Designing a minibinder against phosphoglycerate mutase

A histidine, able both to pack and to hydrogen bond, sat amid the hydrophobic and charged residues of a largely helical site on 2,3-bisphosphoglycerate-dependent phosphoglycerate mutase. A 65-residue minibinder faced this site with its first two helices. All structures were modelled, and computation rather than experiment decided whether a change helped, harmed or maintained binding.

Target sequence: MTRKLVLLRHGQSQWNLDNRFTGWVDVDLTEQGRQEAAAAGKLMKDEGLQFDVAYTSVLKRAIHTLQGALKELDQDWLPVHKSWRLNERHYGGLQGLDKAETAAKHGEEQVKIWRRSYDIPPPAMDVTDPGHPGHDRRYATLDRNALPGTESLATTLVRVLPYWHDAIAPQLKAGQTVLVTAHGNSLRALYKYLNDISNAQILELNIPTGIPLLFELDDNLQVQSYRYLGDPEAAKRAAEAVANQGKAK

Starting binder: SEEEIADEVKRVLAAAGDIGFLRKAAKFLRREFEDNDAVKELFDRFDLDQEEGLRELREYVRENR

Predicted starting complex, target first:
Amino acid sequence: MTRKLVLLRHGQSQWNLDNRFTGWVDVDLTEQGRQEAAAAGKLMKDEGLQFDVAYTSVLKRAIHTLQGALKELDQDWLPVHKSWRLNERHYGGLQGLDKAETAAKHGEEQVKIWRRSYDIPPPAMDVTDPGHPGHDRRYATLDRNALPGTESLATTLVRVLPYWHDAIAPQLKAGQTVLVTAHGNSLRALYKYLNDISNAQILELNIPTGIPLLFELDDNLQVQSYRYLGDPEAAKRAAEAVANQGKAK
Amino acid sequence: SEEEIADEVKRVLAAAGDIGFLRKAAKFLRREFEDNDAVKELFDRFDLDQEEGLRELREYVRENR
Repeated sequence: MTRKLVLLRHGQSQWNLDNRFTGWVDVDLTEQGRQEAAAAGKLMKDEGLQFDVAYTSVLKRAIHTLQGALKELDQDWLPVHKSWRLNERHYGGLQGLDKAETAAKHGEEQVKIWRRSYDIPPPAMDVTDPGHPGHDRRYATLDRNALPGTESLATTLVRVLPYWHDAIAPQLKAGQTVLVTAHGNSLRALYKYLNDISNAQILELNIPTGIPLLFELDDNLQVQSYRYLGDPEAAKRAAEAVANQGKAK
Repeated sequence: SEEEIADEVKRVLAAAGDIGFLRKAAKFLRREFEDNDAVKELFDRFDLDQEEGLRELREYVRENR
């Protein structure tokens, strides 16, 4: 019997709509984002999925997406675990800036490097900045050296993986069906690890909001198959729209 | 920093529950961070092709968290 893991990227947030770098800023879903969460729940219900446990970040857009999906599944009672390790990539000093403001400050070529590089982070937010996670009570019990002032995709990946091994993988090994609702970059990190894909390949991967990605794993958690739920062409178009949104600007 | 990345690498390795997961994690992270001197120094201490080397790596990272 295969182990089942579903990855779900949160629905549209207000700063996705406004075209701002979000990262660890706790921006909520738009109404469209809430509708995407409900549609994701319906897709999972139509697939006949029933979850035993769910994992998400400590950012409300992911938490609210999970809640909306669980409502449609009639699984509001599900155990839910939240961890900072599933938070989106931290965008450092760019958080809150739109593309025009960022390009004006740092130049268009520099913005391309930050958007398209695997291991080059944006400028760090200083530890004394009030917006630095070290000043946020949700992170107050965490090791100060673990909290980022900025991240690349690579450093996002390396802080996600302890949570995969400590919390998520044991449930899958025990035969539990698991839902992970998180963010574009943190889910890409898990995808890269599970499928062992290259740094170049992960840069081309675009995870659409609101479309569940179902993995079937063997007893050793090796990926046997994965697919987006619902219409495959709709998932392809949604992923292309994410890719082209970066180019259209 | 290179040291902060190495610290997270150690956390991943300490968290890997069995030798198969440890082998996968070590192989992946060594390749991902091959240009990071702190990570390279960590992995170079152990024979990762051998189960005993992997067990020694795991004990080292758990003792040196």

Residues numbered up to 65 here belong to the binder, and higher numbers to the target. Binder helix 1 ran along the target from Thr155 past that histidine, His165, to Asp166. Helix 2 presented Phe21, Phe28 and Phe33, with salt bridges nearby. Each trial modified the running best, and replacements were carried forward only when the prediction improved.

The first trial was F21Y, at a helix 2 phenylalanine that lay against target His165, Lys173 and Leu221. Predicted binding was greatly reduced. The variant could not be placed reliably, so a lack of room for the added hydroxyl was only a possible explanation.

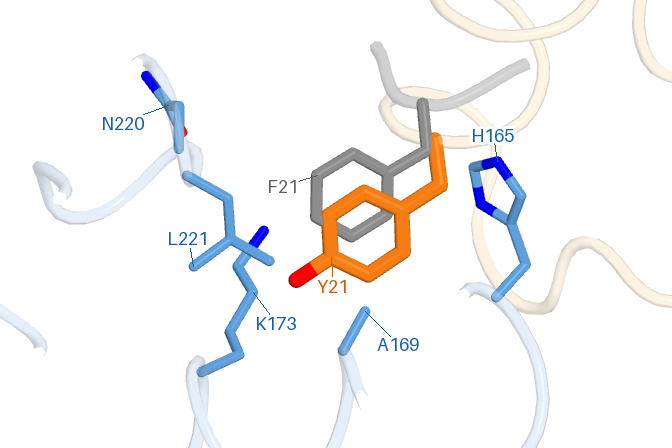
F21Y beside target His165, Lys173 and Leu221, with the old side chain gray, the new one orange and target residues blue. In every panel, a dashed line is a polar contact in that particular model; the text counts only contacts that most of the models share.

Next, A15S was paired with F28D. Ala15 in helix 1 touched target His165 and Asp166, while Phe28 rested among Leu157, Leu161, Lys192 and Tyr193. The modelled interaction became much weaker, with no dependable bound arrangement. A carboxylate in a hydrophobic patch was the likelier cause, though neither replacement was tested alone.

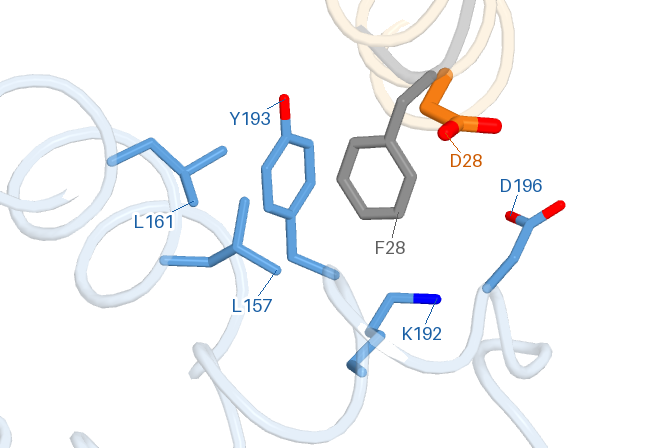
F28D laid onto the earlier design's pose, among target Leu157, Leu161, Lys192 and Tyr193.

The third trial combined E8N and K24R. Glu8 formed a salt bridge with target Arg85 and touched Val158 and Arg159; Lys24 lay against Tyr193 and hydrogen bonded to its backbone. Predicted binding improved, and both were kept. Asn8 hydrogen bonded to Arg85, Arg24 reached the backbones of Leu194 and Leu221, and Val12 gained contact with His165. Arginine's extra donors may have helped, but the contributions were not separated.

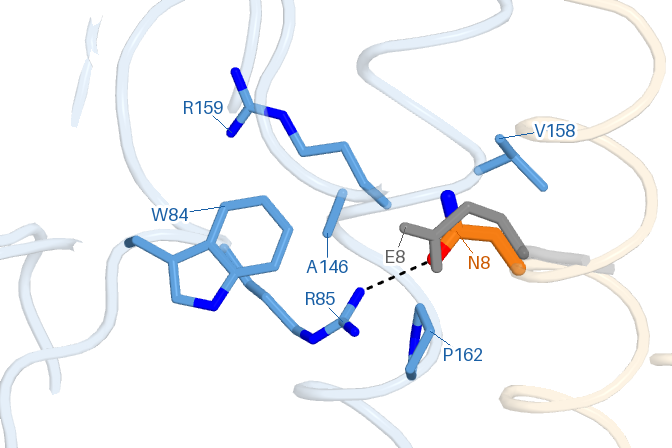
E8N near target Arg85, Val158 and Arg159.

F21I then replaced the ring adjoining target His165, Lys173, Asn220 and Leu221. This design was predicted to bind more tightly and became the running best. Ile21 touched only Lys173 and Leu221. Alongside the tyrosine result, this suggested that a compact aliphatic group fitted better than a ring.

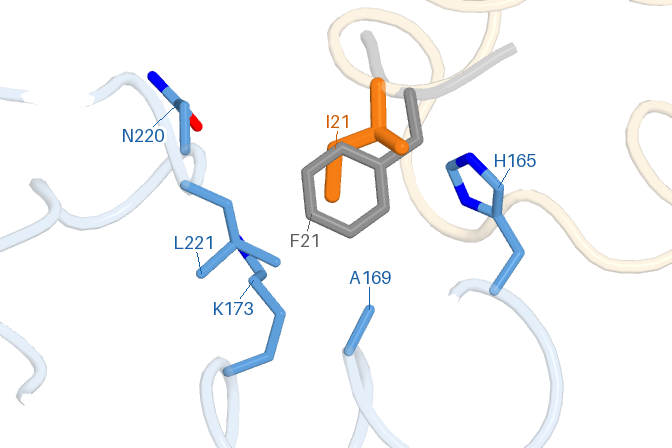
F21I beside target His165, Lys173 and Leu221.

N8E, I21E and A26V came together. Asn8 hydrogen bonded to target Arg85, Ile21 met Lys173 and Leu221, and Ala26 had no lasting partner. The predicted effect was negative. Glu8 paired with Arg85, and Glu21 paired with Lys173 and hydrogen bonded to His165. However, Glu21 left Leu221, helix 1 lost packing and Arg24 changed partners. The new charge pairs perhaps failed to repay the lost nonpolar contact.

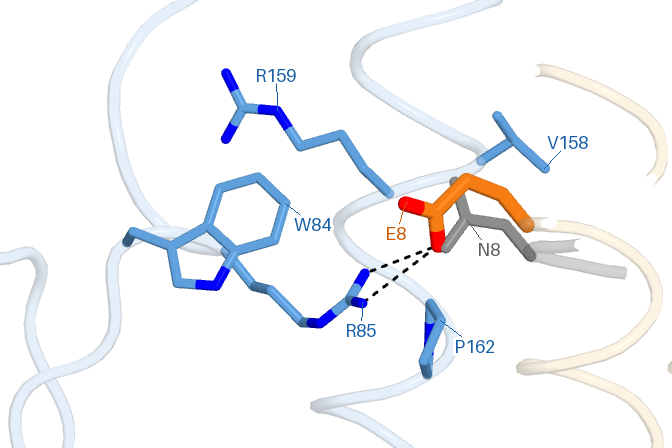
N8E near target Arg85, Val158 and Pro162.

A25Y enlarged a helix 2 alanine that only grazed target His165 and Tyr193. Predicted binding fell sharply, and no trustworthy complex emerged. The alanine probably occupied a gap too narrow for a ring.

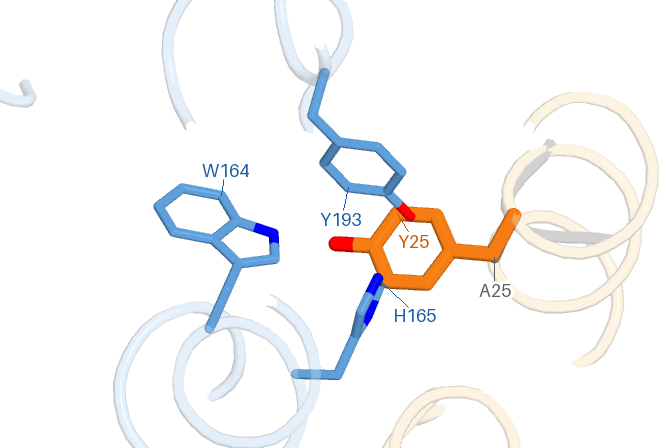
A25Y laid onto the earlier design's pose, near target Trp164, His165 and Tyr193.

N8D put an acid in place of the amide that bonded to target Arg85 and touched Val158, Arg159 and Pro162. The modelled interaction got far weaker. Asp8 retained only Val158, and Ile5, Val12 and Ala15 also lost contacts. Aspartate plausibly paid the cost of burying a charge without reaching Arg85 as the longer glutamate had.

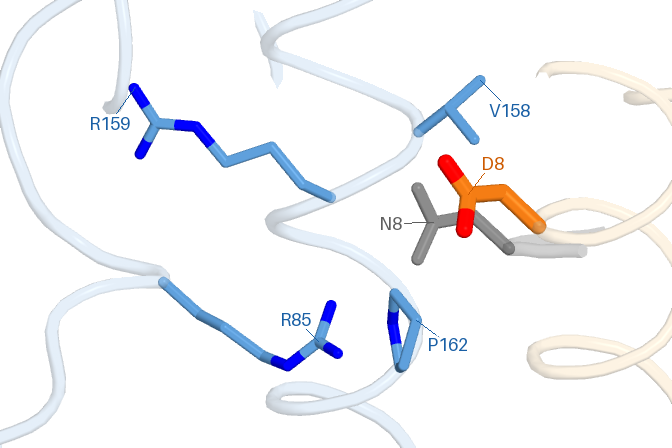
N8D among target Arg85, Val158, Arg159 and Pro162.

The eighth trial made E4N, R11M and V12T in helix 1. Glu4 skimmed target Asn145 and Ala146, Arg11 touched Pro162 close to the likewise positive Arg85, and Val12 met Leu161, Pro162 and His165. Predicted binding improved, and all three entered the running best. Asn4 hydrogen bonded to the Asn145 backbone, Met11 kept Pro162, and Thr12 kept Leu161 and His165. Relief of charge repulsion and the new hydrogen bond were both plausible contributors.

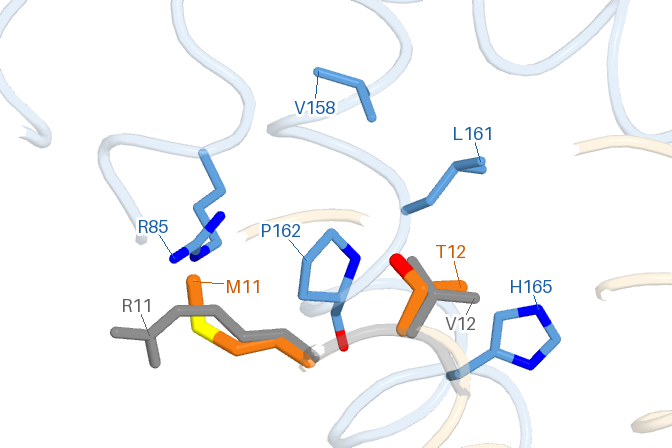
V12T and R11M near target Arg85, Leu161, Pro162 and His165.

N4A and G20V followed, altering the asparagine bonded to target Asn145 and a helix 2 glycine without a regular partner. Predicted binding was essentially unchanged. Ala4 lost the hydrogen bond and Ile5 left Val158, while Val20 reached Asn220 and Arg24 traded packing for a hydrogen bond with Gln222. These effects were presumably small or offsetting.

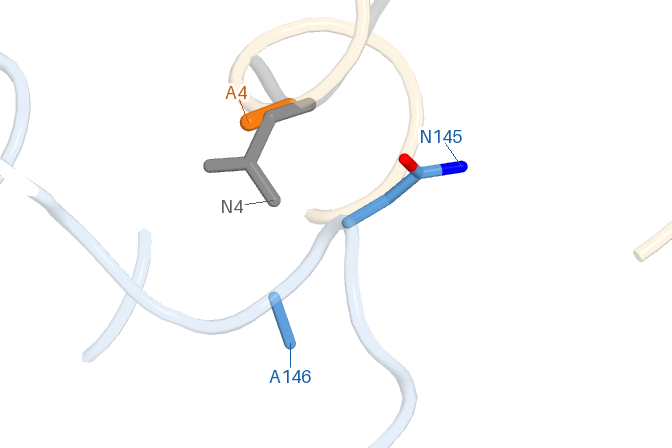
N4A beside target Asn145 and Ala146.

Another trial joined V9I, M11E and R24Y. Val9 brushed target Val158, Met11 lay on Pro162, and Arg24 bonded to the Asn220 backbone and touched Gln222. The variant was predicted to bind much more weakly. Ile9 remained marginal, Glu11 gained a salt bridge with Arg85, and Tyr24 met Tyr193 and Asp196, bonding to the former's backbone. These reasonable-looking contacts did not explain the loss.

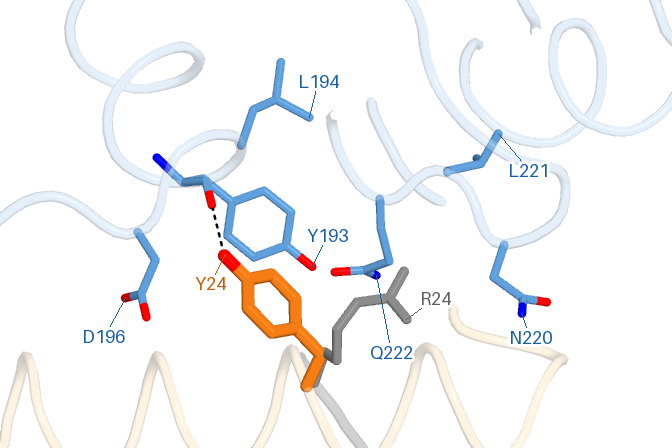
R24Y among target Tyr193, Asp196, Asn220 and Gln222.

T12Q and D18W changed the threonine against target Leu161 and His165 and the loop aspartate paired with Lys173. The predicted effect was strongly negative, leaving the binder's placement uncertain. Glutamine may have crowded a close-fitting position, and tryptophan could not form the salt bridge; either might have been responsible.

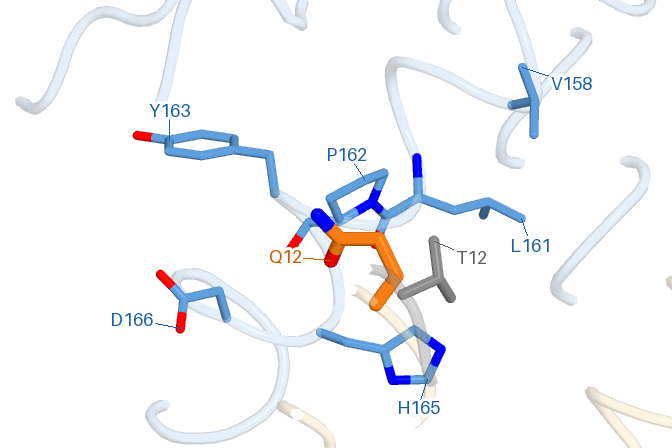
T12Q laid onto the earlier design's pose, near target Leu161, Pro162 and His165.

G20V was then tried with E63A in helix 4; neither original residue consistently touched the target. The modelled interaction stayed about as strong. Val20 again met Asn220 and Arg24 bonded to Gln222, apparently adding little.

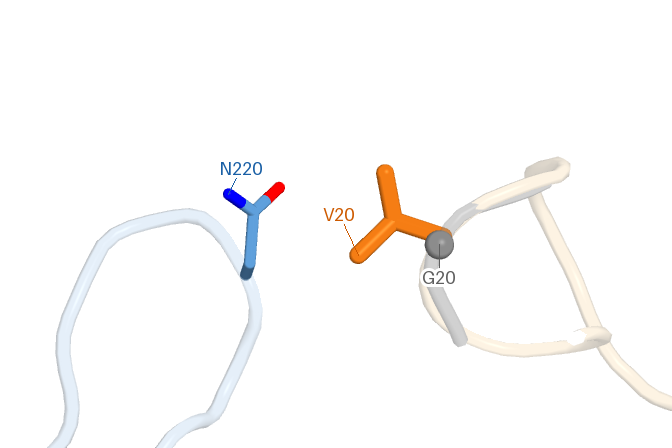
G20V beside target Asn220.

I5H exchanged the helix 1 isoleucine resting on target Thr155 and Val158. Predicted binding was reduced. His5 hydrogen bonded to Thr155 and still touched Val158, but a polar ring probably suited that valine less well than an aliphatic side chain.

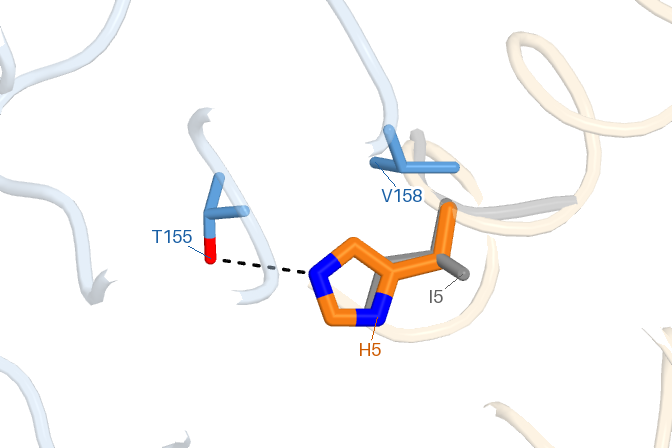
I5H near target Thr155 and Val158.

E3Q, I5V and G20V were tested together. Of the old residues, only Ile5 steadily engaged the target, at Thr155 and Val158. The predicted effect was roughly neutral. Val5 kept Val158 and Val20 met Asn220, hinting that the Thr155 contact was dispensable.

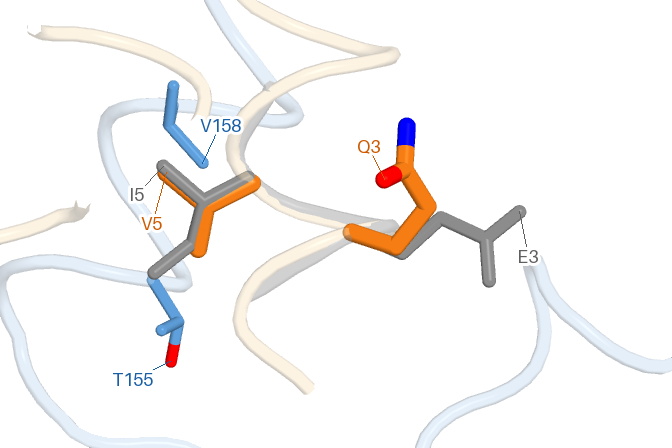
I5V and E3Q with target Thr155 and Val158.

A16I extended a loop alanine at the fringe of target His165. Predicted binding remained about the same. Ile16 settled against the histidine, Asp7 hydrogen bonded to Asn145 and Ile21 reached Asn220. The loop seemed to have room for bulk without profiting from it.

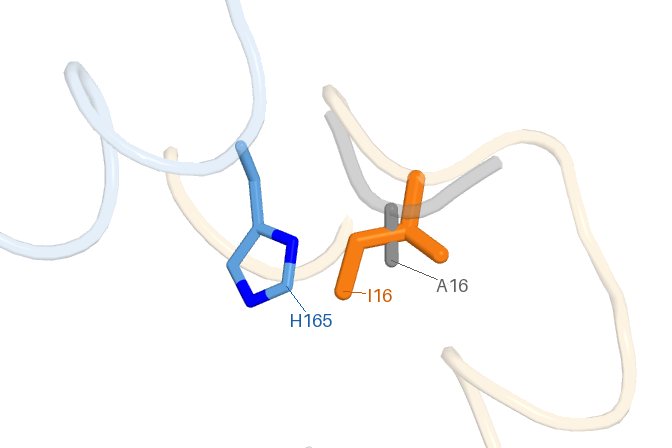
A16I beside target His165.

I5V alone shortened the side chain spanning target Thr155 and Val158. The modelled interaction held roughly steady. Val5 touched only Val158, and Asp7 bonded to Asn145, consistent with a smaller aliphatic group being sufficient.

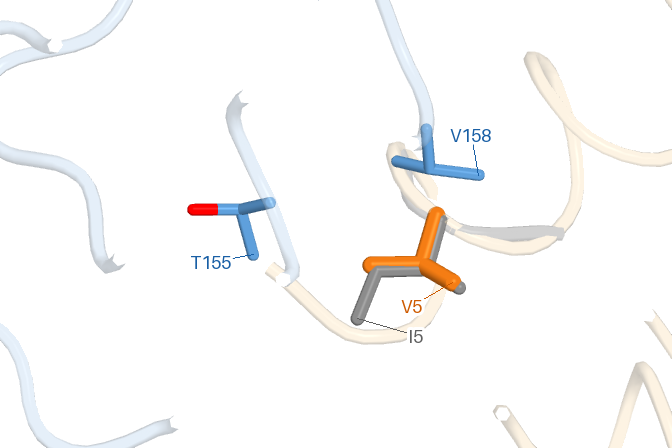
I5V near target Thr155 and Val158.

E3Q alone neutralized a helix 1 glutamate with no persistent target contact. Predicted binding was effectively unchanged. Gln3 also stayed clear of the target, which probably explained why.

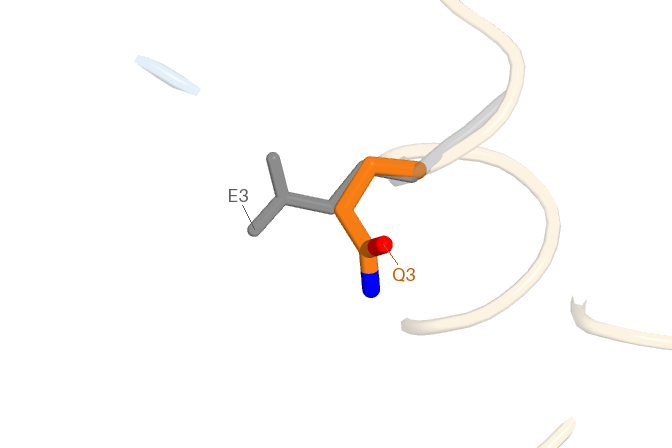
E3Q, with no target residue close enough to be drawn.

The best design overall came from the eighth trial and carried E4N, E8N, R11M, V12T, F21I and K24R. It was predicted to bind far more tightly than the start, with a confidently modelled interface.

Final binder: SEENIADNVKMTLAAAGDIGILRRAAKFLRREFEDNDAVKELFDRFDLDQEEGLRELREYVRENR

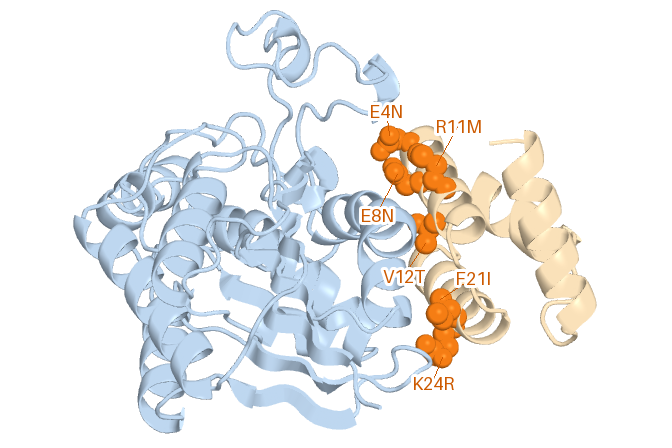
The whole final complex, with the target pale blue, the binder pale orange and side chains that differ from the start as orange spheres.

The predictions favored a closely fitted, mostly uncharged face on binder helix 1: isoleucine or valine at 5 against target Val158, asparagine at 8 toward Arg85, and small residues at 12 and 15 around His165. Methionine at 11 on Pro162 belonged to a favorable combination, as did Asn4, whose hydrogen bond appeared optional. On helix 2 they favored isoleucine at 21 against Lys173 and Leu221, alanine at 25, and, on evidence from combined replacements, arginine at 24 toward the target backbone and phenylalanine at 28 against Leu157 and Tyr193. Salt bridges from Asp18 to Lys173, Arg31 to Asp196 and Glu32 to Lys192 completed the interface, along with Phe33 on Ala154 and Val158, although positions 31 to 33 were never varied.

The predictions disfavored tyrosine at 21 or 25, aspartate at 8 and histidine at 5. Acids at 11, 21 or 28, glutamine at 12, tryptophan at 18 and tyrosine at 24 were suspect, but appeared only in combinations. Extra contacts at 16 and 20 earned little, and new salt bridges did not ensure better predicted binding. The models appeared to reward side chains sized to the available space that left the nonpolar packing intact.